Side-chain swaps in a minibinder against inosine triphosphate pyrophosphatase

The target is inosine triphosphate pyrophosphatase from leotiomyceta.

Target sequence: MAPKTLNFITGNANKLTEVKAILGDVVDLQSQSLDLVEVQGTIDDISGDKCRRAAELVKGPVIVEDTCLCFNALKGLPGPYVKWFLYDIGLEGLNNLLAAYDDKSAQAICTFAYSEGPGKEIKIFQGTTDYQLEGHPDLVQQILPISKHHIRD

Starting binder sequence: MDEELERRIMRLLVFLQTGISVSSEEVEEEFEDVEITEEGDTLTITFRIKGQPNRYTIRVRRI

Folding the sequences together gives this model.
């Protein structure tokens, strides 16, 4: 029986390698990079809309990934926008956001959103890890779940 | 959605969170305090790595 094709929408080769290592023997995992609009909203809003748009473009089963870093002192920010912070201010900048706050706790959230195709329901698979950032300026690198190797170099 | 694919995505999340990829036989060797709950359409799994304080949560749901 030939496995079904599943399209992982990513431009990150390290993410593809890790996902393929675990999913590759149960699906025919294909990848492509798409220039998807990312909406503003909750983690579910962003991941769901991204998945829906990907399914419309691919016309078949897709899976997308979003990584969030949520500082409790900032009520969950930067949340799904952490990539913009990381790109512009780096790991040190992210750690410095908490300098004025006593609460150094954070959550790393990895969300996979799956759809079988255009107009189909979206299934969310979400992993959450609780962390404490106090005294560890490179902790952010350790809590980004997809790959410690794809973080800025 | 294939039930096997669903289990594999959860295994992928465990690996991404912990660096540990395990079969079902190896779960008891690596993890402790494993709790599985189901409420409505949401499945929640919480667990810890043996000897470590961090708690990990996996949630699966439809939107």

All structures and binding effects described here are computed, and only experiment could confirm them.

1. The first mutant makes two swaps, I9M and Q17N, in the first helix of the starting binder, which serves as the template until a mutant improves on it. Binder Ile9 rests against target Leu23, Ile63 and Phe125, while Gln17 touches target Gly127 and hydrogen-bonds to Thr129 and the Thr128 backbone. With these swaps, predicted binding holds steady. Met9 trades target Ile63 for Phe112, and the shorter Asn17 loses the Thr128 bond. A flexible hydrophobic chain appears able to stand in for isoleucine. The template is unchanged.

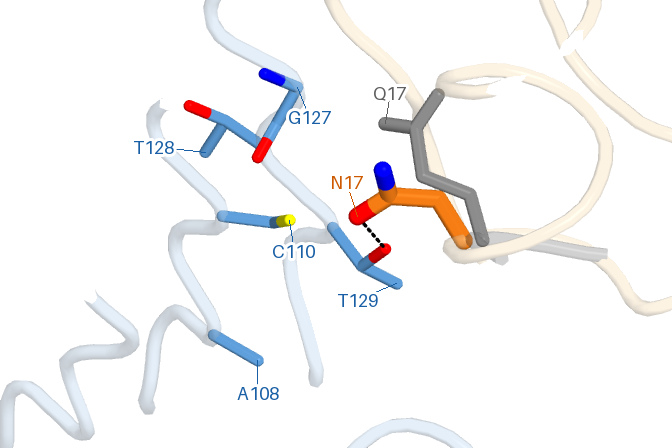
Q17N near target Gly127, Thr128 and Thr129, with the old side chain gray, the new one orange and target residues blue. The close-ups each come from a single predicted structure, whose polar contacts are dashed; the description keeps to bonds found in a majority of the models.

2. The next mutant combines E6G, V60G and I63L. Binder Glu6 forms a salt bridge with target Lys123 and touches Phe125, and Val60, in the third strand, contacts both. The binder's own Ile63 meets target Ile122 and Ile124, bonding to the Ile122 backbone. Versus the template, this mutant is predicted to bind worse. The glycines make almost no contact, and Leu63 gives up the backbone bond and shifts to target Tyr114, Lys123 and Phe125. Lost packing, the lost salt bridge and glycine's flexibility could all contribute.

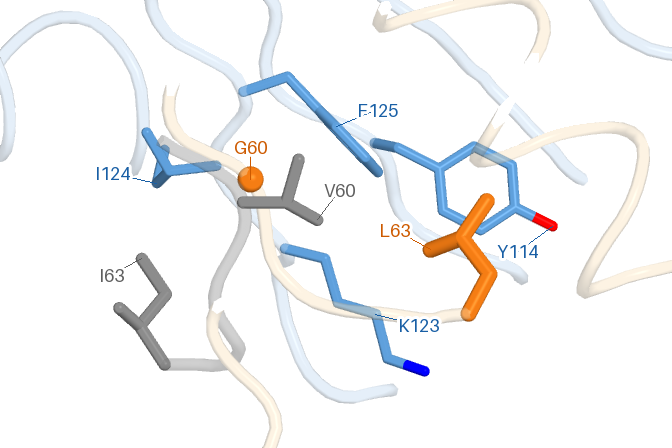
I63L and V60G near target Tyr114, Lys123, Ile124 and Phe125, with the old binder overlaid on the new pose.

3. Q17I replaces the binder glutamine bonded to target Thr128 and Thr129, and R62L replaces an arginine that pairs with target Glu121 but lies near the like-charged Lys123. The mutant's affinity is estimated to be close to the template's. Ile17 retains only the Gly127 contact, and Leu62 lies against Glu121 and Lys123. The original polar interactions seem dispensable, perhaps because removing the arginine relieves a repulsion as well as an attraction. Neither swap is kept.

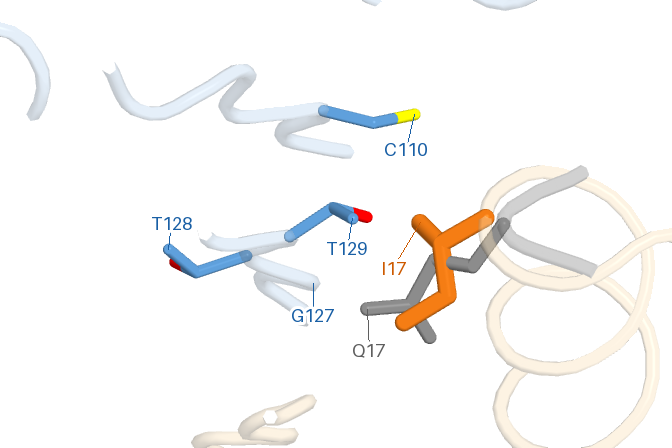
Q17I near target Cys110, Gly127, Thr128 and Thr129.

4. Consider R11E and L13F, together with R62L again. Binder Arg11 leans on target Ile22, Leu13 sits among target Cys110, Phe112, Phe125, Gln126 and Gly127, and Arg62 pairs with Glu121. The combination is predicted to hurt binding. Glu11 only grazes Ile22, and Phe13 keeps the leucine's neighbours, while binder Ile9 loses target Ile63. Since R62L was tolerated in mutant 3, the likelier causes are the charge reversal at position 11 or crowding by the ring at 13.

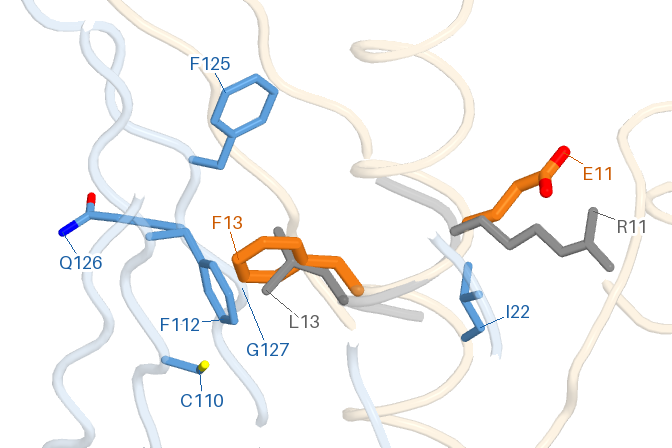
L13F and R11E near target Ile22, Cys110, Phe112 and Phe125.

5. I9K alters the binder residue facing target Leu23, Ile63 and Phe125, and R62Q alters the partner of target Glu121. The modelled interface is far less stable than the template's. No reliable binding arrangement emerges, so new contacts cannot be described. Position 62 has already accepted an uncharged residue, which points to Lys9: burying a charge among hydrophobic side chains is usually costly.

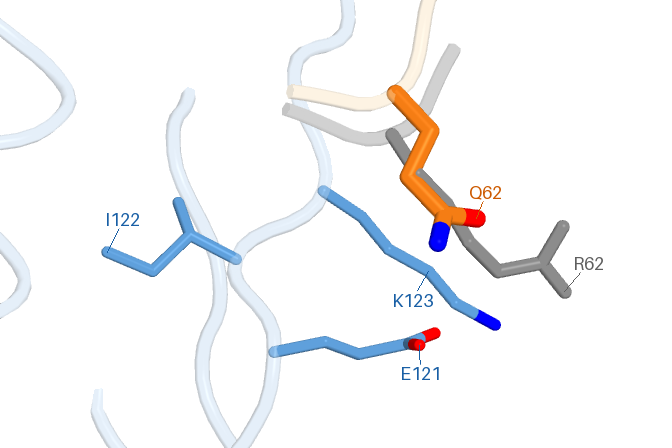
R62Q near target Glu121, Ile122 and Lys123.

6. This mutant pairs Q17H with R59E. Binder Gln17 bonds to target Thr128 and Thr129, while Arg59 makes a backbone-to-backbone hydrogen bond with target Gln126. Predicted engagement of the target strengthens. His17 lies against Gly127 and Thr128 and hydrogen-bonds to Thr129 and the Gly127 backbone. Glu59 preserves the backbone bond, and binder Asn54 now touches target Thr129 and Tyr131. A compact ring that both packs and hydrogen-bonds may suit this site, although the charge reversal at 59 could also matter. This mutant becomes the template.

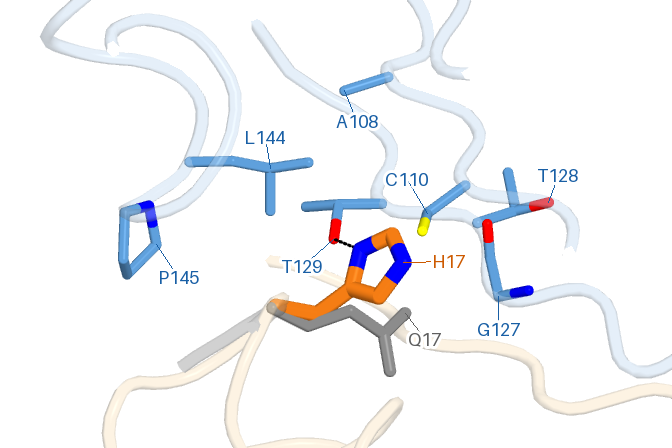
Q17H near target Cys110, Gly127, Thr128, Thr129 and Pro145.

7. S24E changes a serine in the binder's second helix that has no persistent target contact, and R62S changes the arginine beside target Glu121 and Lys123. If we introduce both, we see tighter predicted binding. Ser62 hydrogen-bonds to Glu121 without placing a positive charge near Lys123, which plausibly helps. Glu24 also stays off the target, so the contacts do not explain any part it plays. Both swaps enter the template.

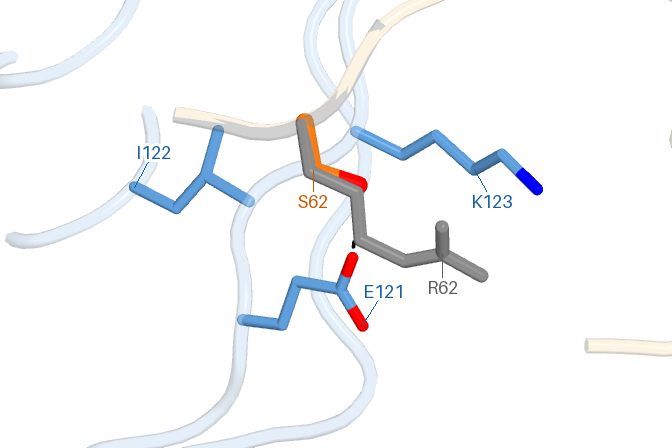
R62S near target Glu121, Ile122 and Lys123.

8. R8H and I9W affect neighbours in the first helix. Binder Arg8 forms a salt bridge with target Asp25, bonds to the Ile22 backbone and touches Val26, while Ile9 faces target Leu23, Ile63 and Phe125. Relative to the template, the mutant is expected to bind much worse. His8 touches Ile22 and Val26 but loses the polar interactions. Trp9 adds target Phe112, yet binder Leu5 loses target Leu6 and Tyr114. The missing salt bridge, an oversized ring, or both may be responsible.

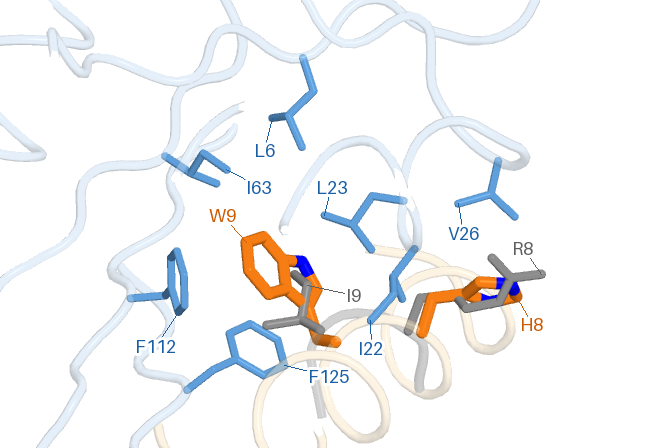
I9W and R8H near target Ile22, Leu23, Val26, Ile63, Phe112 and Phe125.

9. E6W replaces the binder glutamate that meets target Lys123 and Phe125, and T57D replaces a strand residue whose backbone bonds to target Thr128. Estimated affinity falls far below the template's. Trp6 keeps Phe125 but cannot form the salt bridge. Asp57 retains its backbone bond, but the one between binder Arg55 and target Asp130 disappears. Aspartate favors strands much less than threonine does, so frayed strand pairing may compound the loss of the charge pair.

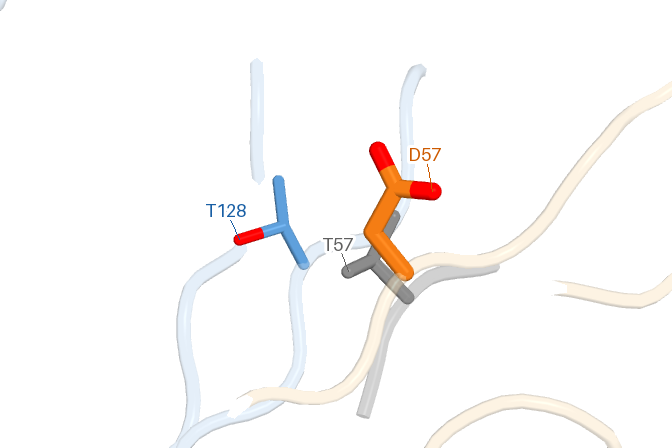
T57D beside target Thr128.

10. We turn to F15Y, R55K and Y56H. Binder Phe15 touches target Ile22, Arg55 pairs through its backbone with target Asp130, and Tyr56 rests on Thr129. Together the swaps are predicted to help binding. Tyr15 additionally reaches target Glu18, Lys55 keeps the backbone pairing, and His56 adds a hydrogen bond to Thr129. Binder Asn54 also gains a bond to the Asp130 backbone. Firmer hydrogen bonding at this end of the strand is a plausible reason, though no swap is tested alone. All three pass into the template.

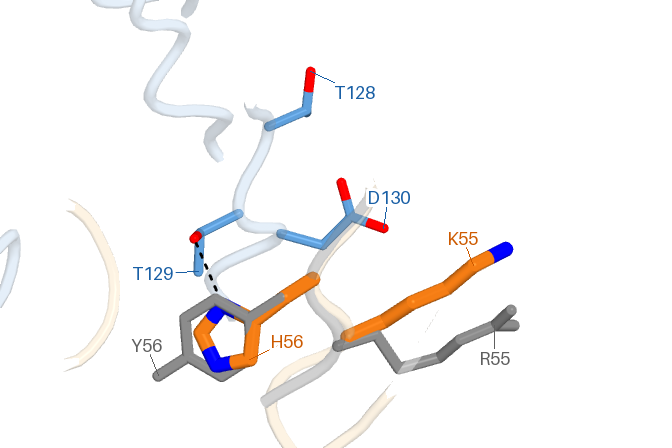
R55K and Y56H along target Thr128, Thr129 and Asp130.

11. E6Q again changes the binder's partner for target Lys123, and H17W changes the histidine that contacts target Cys110, Thr128 and Pro145 and bonds to Gly127 and Thr129. The computed interface is much less stable. Gln6 reduces the salt bridge to a neutral hydrogen bond. Trp17 spreads to target Ala108 and Ile109 but loses the Gly127 backbone bond, and binder Met1 and Leu5 lose some of their contacts. The large ring may displace the helix, although every mutant lacking Glu6 has also fared worse.

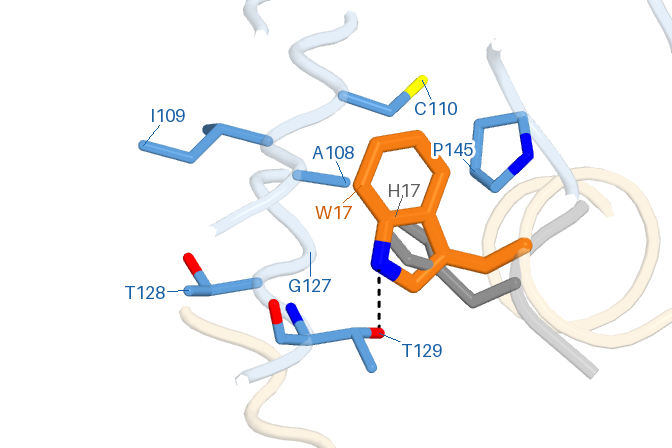
H17W near target Ala108, Ile109, Cys110, Gly127, Thr129 and Pro145.

12. N54A and R61Y lie toward opposite ends of the binder's third strand. Asn54 bonds to the target Asp130 backbone, while Arg61 forms a salt bridge with target Asp44 and meets Ile124 through both packing and backbone pairing. Modelled engagement persists essentially unchanged. Ala54 makes little contact, whereas Tyr61 hydrogen-bonds to Asp44 and preserves the Ile124 interactions. Neither the Asn54 bond nor the charge at 61 seems essential. The template stays as it is.

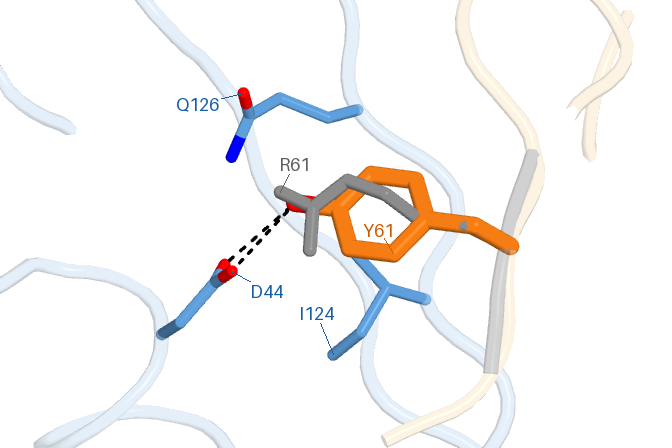
R61Y near target Asp44, Ile124 and Gln126.

13. This mutant carries L16P, I58Q and V60A. Binder Leu16 contacts target Phe112, Ile58 only brushes target Gln126 and Gly127, and Val60 lies against Lys123 and Phe125. With these swaps in place, predicted binding is far looser. Pro16 leaves Phe112 for Ile146, Gln58 remains marginal, and Ala60 loses Lys123. Proline may distort the helix, and the strand swaps remove branched hydrophobic residues that may support the binder's fold. Their effects cannot be separated.

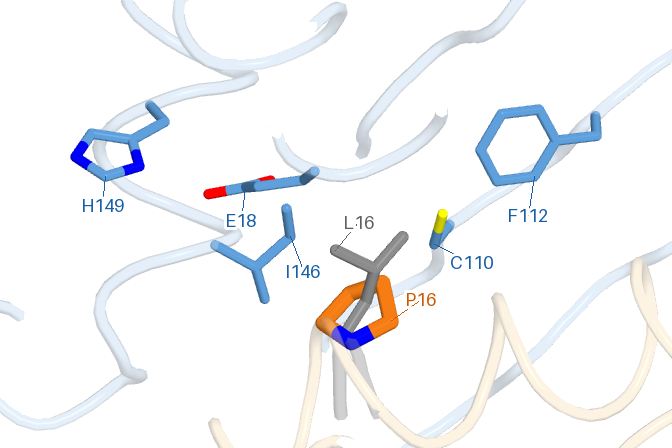
L16P near target Glu18, Phe112 and Ile146.

14. E59D, R61L and S62V all fall in the third strand. Binder Glu59 and Arg61 pair through their backbones with target Gln126 and Ile124, while the Arg61 and Ser62 side chains bond to target Asp44 and Glu121. Against the template, the mutant is predicted to bind about equally well. The side-chain bonds vanish, but the backbone pairing survives, and Leu61 and Val62 still touch Ile124 and Glu121. This stretch apparently depends mostly on its backbone. None of the swaps is retained.

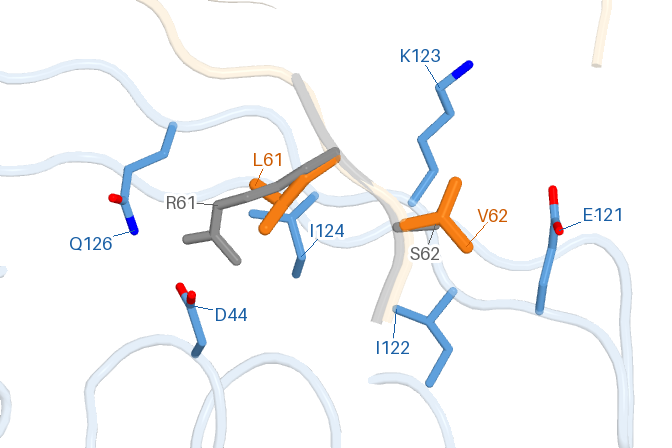
R61L and S62V near target Asp44, Glu121 and Ile124.

15. I9M returns, now with N54Q. Binder Ile9 contacts target Leu23, Ile63 and Phe125, and Asn54 bonds to the target Asp130 backbone. The estimated affinity is similar to the template's. Met9 again exchanges target Ile63 for Phe112, and Gln54 gives up its hydrogen bond to lie against Thr129 and Tyr131. As in mutant 1, methionine seems to fill the hydrophobic site adequately without improving on it, and the template stands.

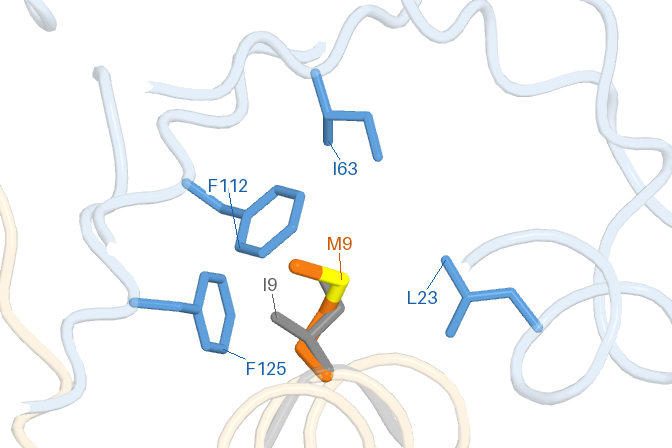
I9M near target Leu23, Ile63, Phe112 and Phe125.

16. Now take I9S and S62A. Binder Ile9 occupies the site formed by target Leu23, Ile63 and Phe125, and Ser62 hydrogen-bonds to target Glu121. The pair is predicted to harm binding severely. Ser9 reaches only Phe125, Ala62 touches Glu121 without bonding, and binder Met1 and Leu5 each lose a contact. Mutant 14 tolerated losing the Ser62 bond, so the likelier cause is a small polar residue leaving the hydrophobic site underfilled.

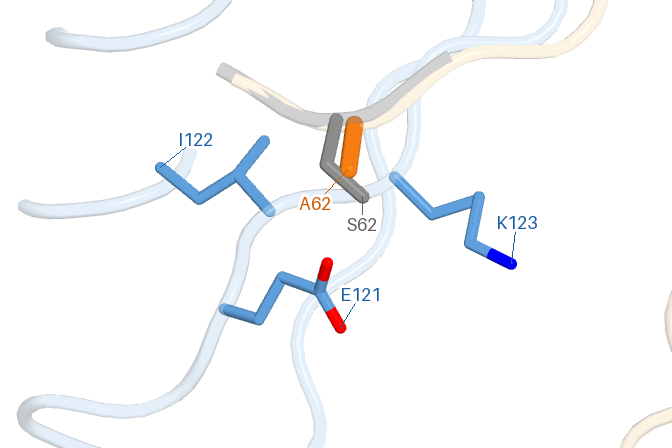
S62A near target Glu121, Ile122 and Lys123.

17. I9V shortens the binder side chain facing target Leu23, Ile63 and Phe125, and R61I replaces the arginine that meets target Asp44 and Ile124. The resulting interface is predicted to be less stable. Val9 keeps the same neighbours, perhaps filling the space less completely. Ile61 retains the backbone bond but loses both the salt bridge and the packing against Ile124. Tyrosine and leucine preserved that packing and were tolerated, so either swap could account for the decline.

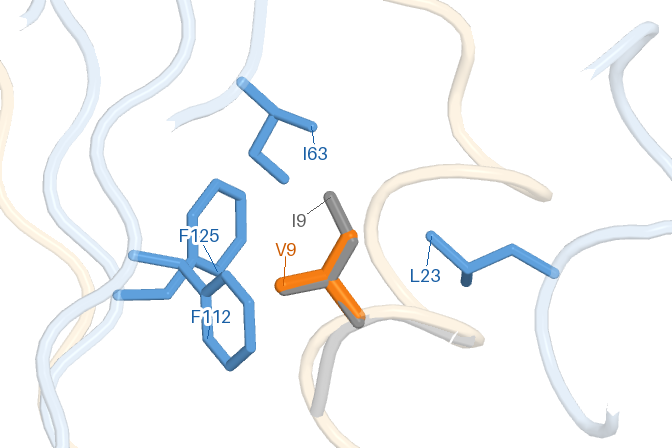
I9V near target Leu23, Ile63, Phe112 and Phe125.

The best design overall is mutant 10, which carries F15Y, Q17H, S24E, R55K, Y56H, R59E and R62S. It is predicted to bind far better than the starting design, and its interface is modelled with confidence.

Final binder sequence: MDEELERRIMRLLVYLHTGISVSEEEVEEEFEDVEITEEGDTLTITFRIKGQPNKHTIEVRSI

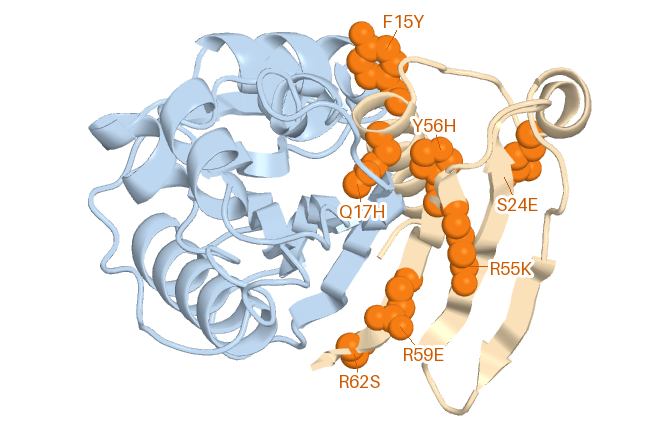
The final complex, with the target pale blue, the binder pale orange and side chains that differ from the start shown as orange spheres.

The predictions favor a binder that lays a helix across the target's hydrophobic surface and pairs a strand with the target backbone from Ile122 to Asp130. In the helix, position 9 needs a medium-sized hydrophobic side chain, isoleucine or methionine, facing target Leu23 and Phe125. Leucines at binder positions 5, 12, 13 and 16 extend this packing, and Tyr15 covers target Glu18 and Ile22. The best designs retain the flanking salt bridges, from binder Glu6 to target Lys123 and from binder Arg8 to target Asp25.

Near target Thr129, the predictions favor histidines at binder positions 17 and 56, each able to pack and hydrogen-bond. Along the strand, they favor intact backbone pairing, valine at 60, a side chain at 61 that rests on target Ile124, and an uncharged residue such as serine at 62. Positions 54, 61 and 62 accept varied side chains.

The changes to avoid are charged, very large or small residues at position 9, loss of the helix's salt bridges, bulkier rings at 13 or 17, proline in the helix, aspartate at 57 and a shortened side chain at 60. Because every mutant combines swaps, each of these preferences remains an inference, firmest at position 9.